A PDZ domain poses a problem of mixed chemistry: its peptide groove combines exposed backbone groups with a hydrophobic pocket, and the surrounding surface sets charged side chains beside nonpolar ones. The target here is a PDZ domain-containing protein from a bony vertebrate, and the binder is an 80-residue helical miniprotein with a C-terminal tail.

Target sequence: SESKWFLLSFQLIAVSLCGGAPWGFTLRGGREHGEPLIITKVEEGSKAAAVRLQAGDELININDVPLSGYRQEAICLVKGSHKTLTLVVKR

Starting binder: QFSQRQLNLMKAAIVRAAMRAIAAGDDAMLRRLRRQMREVYRADDPEMSEAEARRRADDIVNEAIEDYRGGNSGRSDYYL

In silico complex, binder last:
Amino acid sequence: SESKWFLLSFQLIAVSLCGGAPWGFTLRGGREHGEPLIITKVEEGSKAAAVRLQAGDELININDVPLSGYRQEAICLVKGSHKTLTLVVKR
Amino acid sequence: QFSQRQLNLMKAAIVRAAMRAIAAGDDAMLRRLRRQMREVYRADDPEMSEAEARRRADDIVNEAIEDYRGGNSGRSDYYL
Repeated sequence: SESKWFLLSFQLIAVSLCGGAPWGFTLRGGREHGEPLIITKVEEGSKAAAVRLQAGDELININDVPLSGYRQEAICLVKGSHKTLTLVVKR
Repeated sequence: QFSQRQLNLMKAAIVRAAMRAIAAGDDAMLRRLRRQMREVYRADDPEMSEAEARRRADDIVNEAIEDYRGGNSGRSDYYL
């Protein structure tokens, strides 16, 4: 059925980054521009790299807040994180 | 007294409302949303000065206005 194929086409990955900003990834897109929120680069040796975030990951949850897709929503939530940043991405 | 989760949900809701107010040209609503965001920042960090809370709240709304007007394209990478 359609639901089986949908489940086989992506993974949901939850990660927790520790230690404070900078976290070491770049974000592109957003609902403001009709695009999904995508991680485009993960800096080598960074907190993001240590938890195996990857370019191409779509952000869908930050700090237990399901995202509506706005880029500014994501930026606000990430910048508001002090020592811990929790993300759920769709891969 | 709000939990961290509640404060994060409030921040997200305020940003969403700001995006709507910017699109509608509703300056009165934007002024109210800047104030609400200041209050959330101070609830999240009670040691934050009023001036710093205002700066952070204004930065978020001003960045959103810039994005809406096409000054900072969503196709540009944003380093975090």

All structures and effects described here come from a structure prediction model, so real binding may differ. Each variant is compared with the baseline, the best design so far, and mutations always refer to the binder.

What does M19R do to a first-helix methionine that lies against the target's Glu32 and Tyr70?

Prediction: The mutation is predicted to impair binding. Arginine reaches the same residues but forms no salt bridge with Glu32, so its charge may go uncompensated.

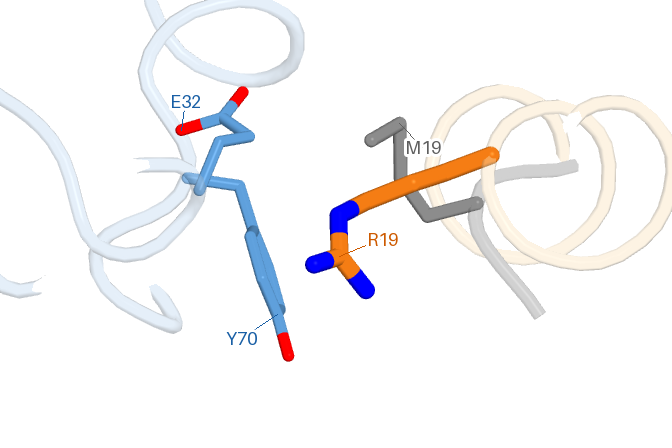
M19R, with the old side chain in gray, the new one in orange, and target Glu32 and Tyr70 in blue. Each close-up shows one of several predicted models, with close polar atoms joined by dashes; the text counts only contacts that most of the models share.

In the same helix, Arg16 rests on target Tyr70 and forms a salt bridge with Glu73. What follows from R16P?

Prediction: The predicted effect is strongly negative. Proline makes no lasting contact with the target and, lacking a backbone NH, probably disturbs the helix too.

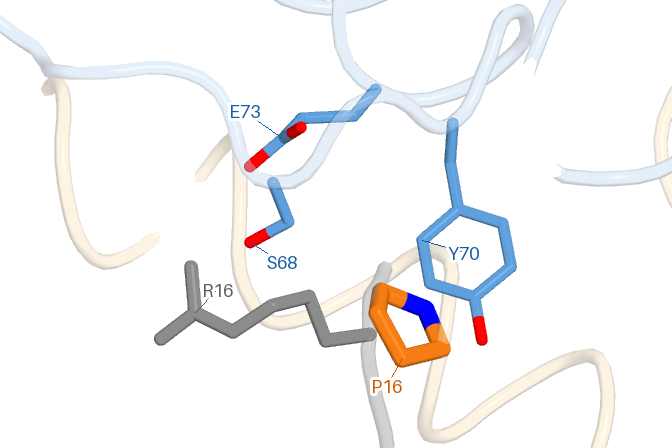
R16P with target Ser68, Tyr70 and Glu73.

How does R16S fare, putting a small polar group in place of that arginine and its contacts with target Tyr70 and Glu73?

Prediction: Binding is predicted to be impaired. Serine hydrogen-bonds to target Ser68 and Glu73, which apparently cannot replace arginine's charge pairing and reach.

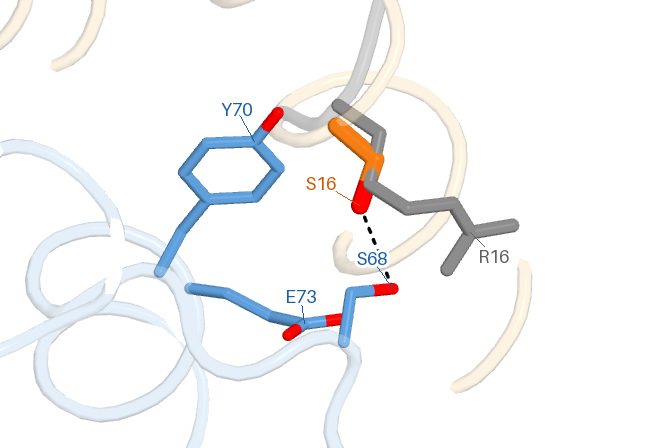
R16S with target Ser68, Tyr70 and Glu73.

The binder's Ala12 sits against target Glu73. What happens when A12H enlarges it?

Prediction: The predicted effect is negative. Histidine hydrogen-bonds to target Glu73 and meets Leu77, but the binder's Asn8, Val15 and Arg16 lose packing contacts, suggesting that the ring unseats the helix.

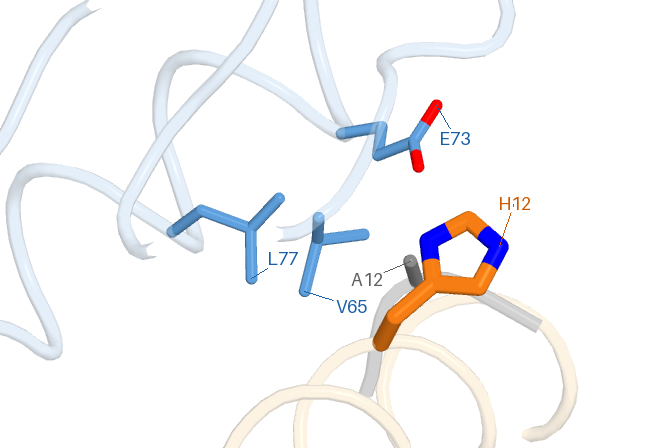
A12H with target Val65, Glu73 and Leu77.

In the binder's tail, the backbone of Ser76 hydrogen-bonds to target Arg71. What does S76E bring?

Prediction: This mutation is predicted to improve binding, and it joins the baseline. Glutamate keeps the same backbone bond and adds no salt bridge, so the contacts do not explain the gain.

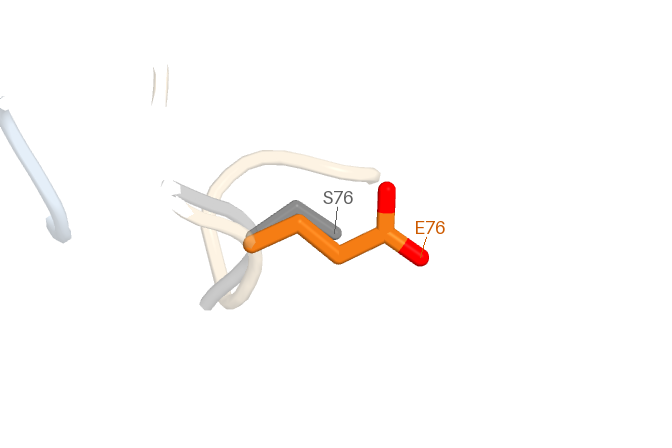
S76E, with no target residue near enough to be drawn.

The binder's Val15 lies against target Gln72 and Cys76, while its Asn72 grazes target His33. What comes of combining V15H and N72I?

Prediction: The pair is predicted to impair binding severely. His15 retains only target Cys76, while Ile72 meets target Ile75 and bonds through its backbone to Arg71. The binder shifts and loses contacts early in its first helix, though neither mutation can be blamed alone.

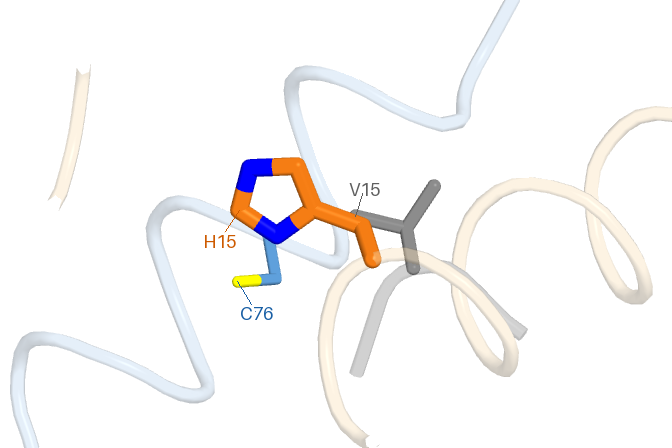
V15H with target Cys76, the old binder overlaid on the new pose.

What if V15N alone replaces the valine beside target Gln72 and Cys76?

Prediction: The predicted effect is negative. Asparagine touches the same residues, but packing is lost elsewhere along the helix. A compact nonpolar side chain probably suits this spot better than a polar one.

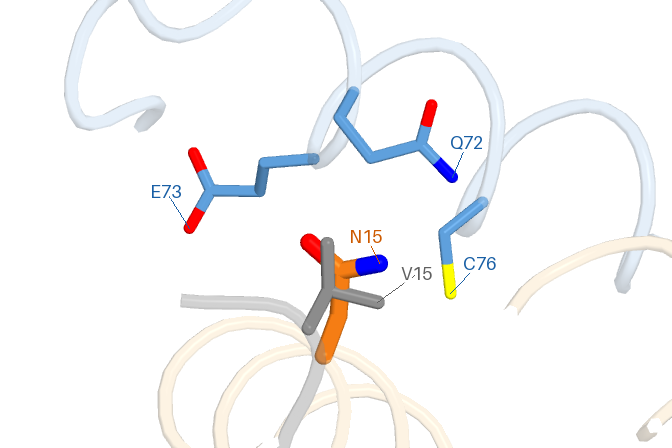
V15N with target Gln72, Glu73 and Cys76.

The binder's Lys11 only brushes target Cys76, Leu77 and Gly80. How does K11L change matters?

Prediction: It is predicted to impair binding greatly. Leucine settles against target Cys76 and Leu77, while the binder's Asn8 loses its contact with Leu77. Lysine's polar tip may matter, but the contacts leave the size of the loss unexplained.

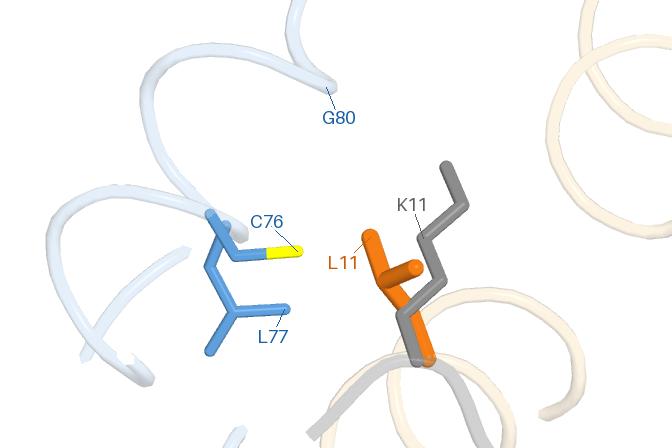
K11L with target Cys76, Leu77 and Gly80.

What do D44N and N72Q do together, given that the binder's Asp44 and Asn72 lightly touch target Gly80 and His33, respectively?

Prediction: Their predicted effect is negative. Neither new residue holds a contact, and the first helix rearranges, with Leu9 leaving target Val65 and Ala12 leaving target Glu73. The mutations' separate roles are unresolved.

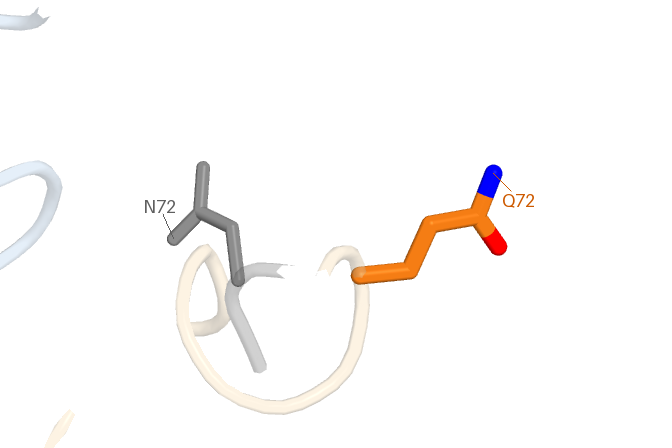
N72Q, the old binder overlaid on the new pose, with no target residue near enough to be drawn.

The binder's Ile60 contacts target Cys76, and its Tyr79 lies across target Pro22, Gly24, Thr26 and Glu43, hydrogen-bonding to the last. What results from I60V with Y79L?

Prediction: This variant is predicted to impair binding. Val60 still reaches target Cys76, but Leu79 keeps only target Thr26. Losing the ring and hydroxyl is a plausible cause, although Y79L is not tested alone.

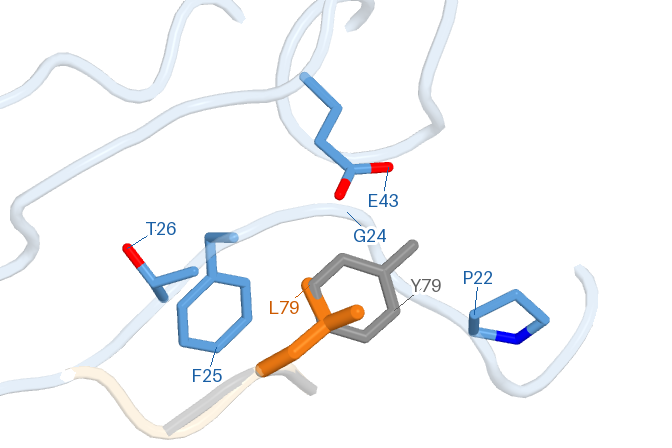
Y79L with target Pro22, Gly24, Phe25, Thr26 and Glu43.

The binder's Met37 skims target Cys76, and the backbone of its Arg75 hydrogen-bonds to target Arg28. How do M37L and R75Y fare?

Prediction: The predicted effect is sharply negative. Leu37 makes no stable contact, Tyr75 leans on target His33 and Arg71, and the binder's Glu63 loses its salt bridge to target Lys79. Lost polar interactions may outweigh the new packing, and either mutation could be responsible.

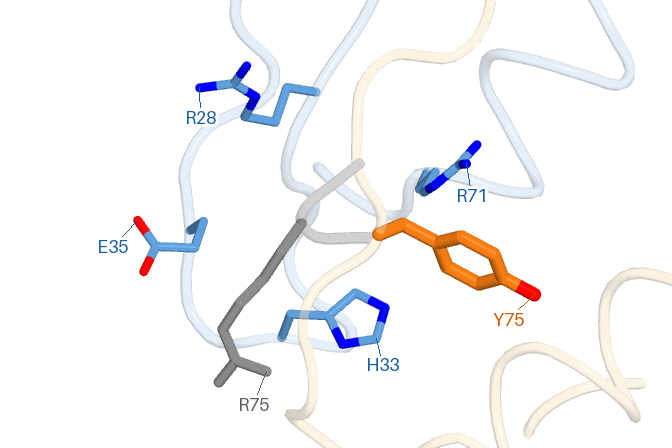
R75Y with target Arg28, His33, Glu35 and Arg71.

Asp67, in the binder's third helix, has only marginal contact with target His33, Arg71 and Gln72. What happens when D67G removes its side chain?

Prediction: Binding is predicted to improve, and D67G is carried forward. Glycine merely grazes target Gln72, while the first helix trades contacts, with Lys11 now bonding to the backbone of target Gly80. Removing the aspartate may let the helices settle differently.

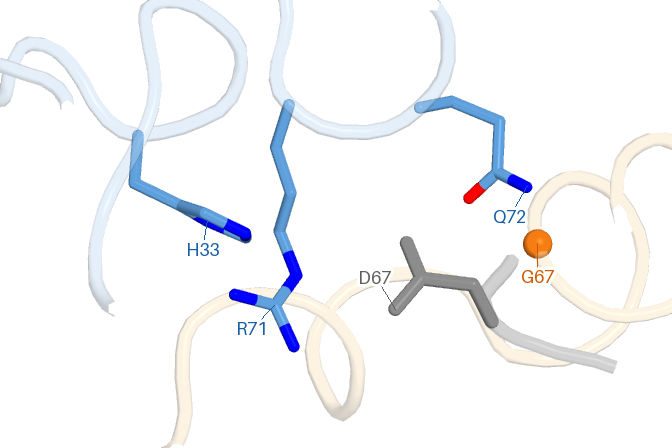
D67G with target His33, Arg71 and Gln72.

What does R5K do to a binder arginine that just reaches target Asp64?

Prediction: Predicted binding is essentially unchanged, and the baseline stays. Lysine finds no regular partner, suggesting that the original contact contributes little.

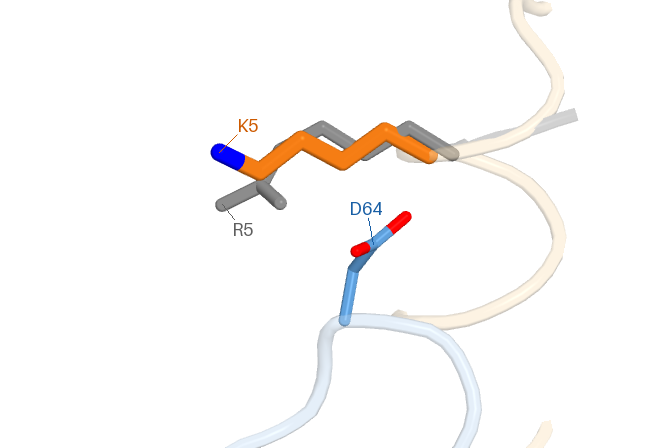
R5K with target Asp64.

The binder's Arg56 lies against target His82 and hydrogen-bonds to it. What follows from R56M?

Prediction: The predicted effect is neutral, so arginine remains. Methionine preserves the packing without the hydrogen bond, which therefore seems dispensable.

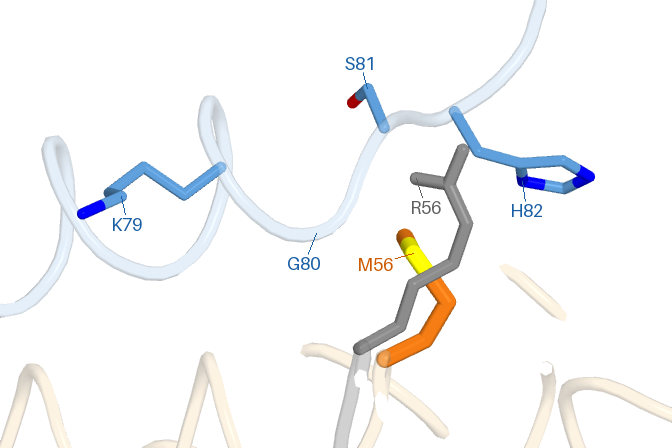
R56M with target Lys79, Gly80, Ser81 and His82.

How does G74S affect the tail, where the glycine's backbone hydrogen-bonds to target Arg71?

Prediction: Little change in binding is expected, and glycine is kept. The serine backbone bonds to target His33 instead, perhaps an even exchange.

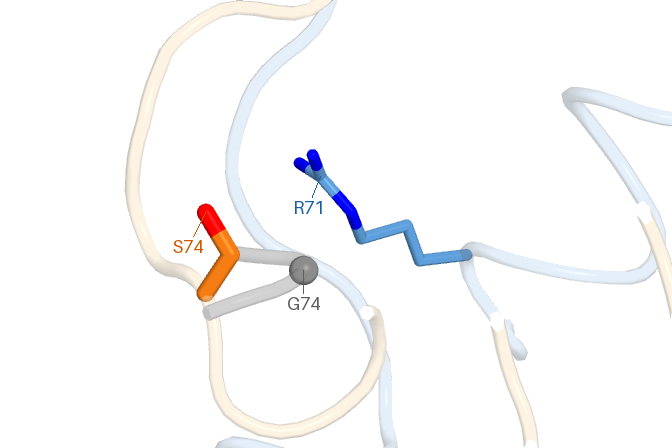
G74S with target Arg71.

Glu52 in the binder's third helix brushes target His82. What does E52V do?

Prediction: The variant is predicted to bind about as well as the baseline and is not adopted. Valine makes no persistent contact, as might be expected at the edge of an interface.

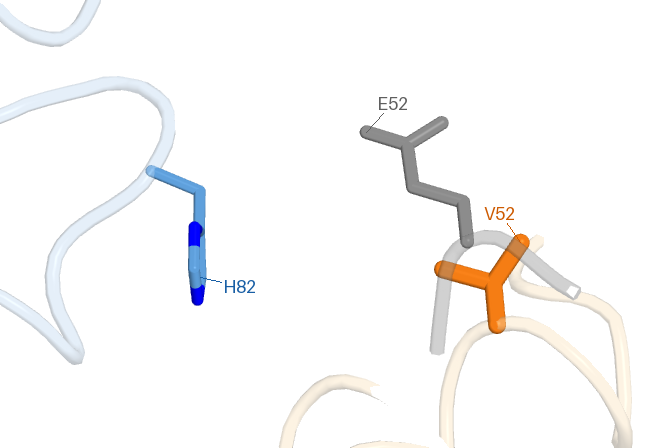
E52V with target His82.

What if E76D shortens the tail glutamate, whose backbone bonds to target Arg71?

Prediction: The predicted effect is negligible, and glutamate stays. The backbone bond survives, so side-chain length appears to matter little between these acids.

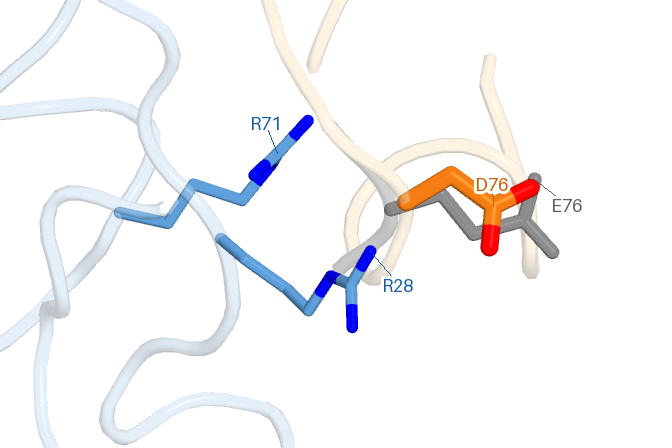
E76D with target Arg28 and Arg71.

And what if E76Q removes the charge from that same glutamate, with its backbone bond to target Arg71?

Prediction: Binding is predicted to hold level, leaving the baseline as it is. Glutamine keeps the bond, which suggests that the earlier gain from S76E does not depend on negative charge.

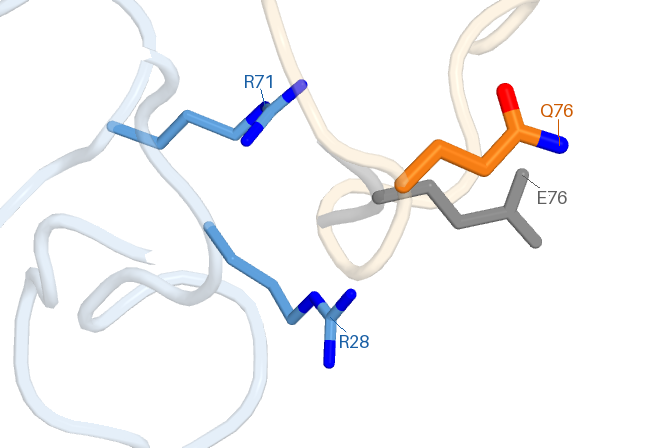
E76Q with target Arg28 and Arg71.

The binder's Arg5 grazes target Asp64, and its Ala64 just reaches target Gln72 and Cys76. What comes of R5Q with A64I?

Prediction: The predicted effect is positive, and both mutations are kept. Gln5 has no regular partner, while Ile64 and neighboring Ile60 rest on target Cys76, and the binder's Asp59 gains a salt bridge to target Lys79. Fuller packing is a likely reason, but neither mutation is tested alone.

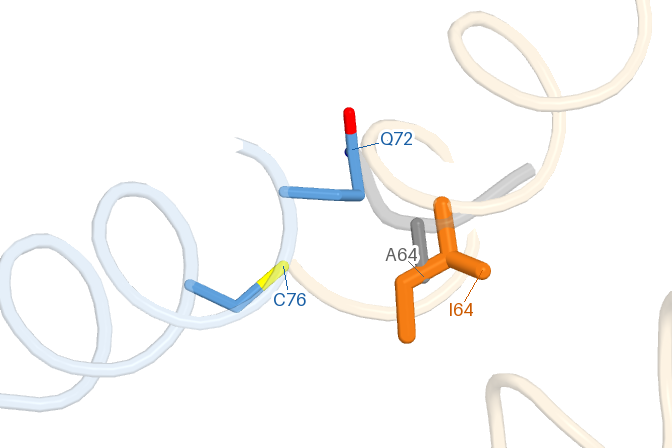
A64I with target Gln72 and Cys76.

The best design overall carries R5Q, A64I, D67G and S76E. It is predicted to bind far better than the starting design, and its interface is modelled with confidence.

Final binder: QFSQQQLNLMKAAIVRAAMRAIAAGDDAMLRRLRRQMREVYRADDPEMSEAEARRRADDIVNEIIEGYRGGNSGREDYYL

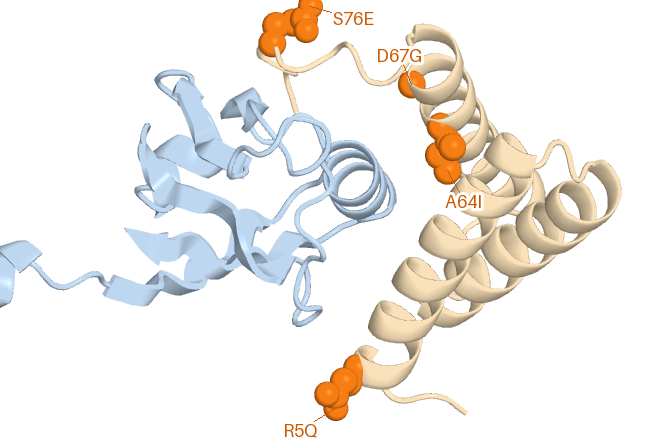
The final complex, with the target in pale blue, the binder in pale orange, and side chains that differ from the start as orange spheres.

The predictions favor a binder whose tail pairs with the target's strand while its helices cover the adjacent helix. In the tail, Leu80, never varied here, supplies a hydrophobic side chain to target Phe25, Leu27 and Val78. Tyr78 bonds to the backbone of target Leu27, Tyr79 offers a ring and hydroxyl to target Glu43, and Arg75 and Asp77 pair with the opposite charges of target Glu35 and Arg28. Binder position 76 accepts glutamate, aspartate or glutamine.

In the binder's first helix, the predictions favor lysine at 11, a small residue at 12, nonpolar side chains at 15 and 19, and arginine at 16 facing target Glu73. In the third, they favor glycine over aspartate at 67 and, tentatively, isoleucine at 64 against target Cys76. Binder positions 5, 52, 56 and 74 tolerate the mutations tried. The predictions argue against proline or serine at 16, bulk at 12, polarity at 15 or 19 and leucine at 11, and, less certainly, against replacing Arg75 or Tyr79 in the tail.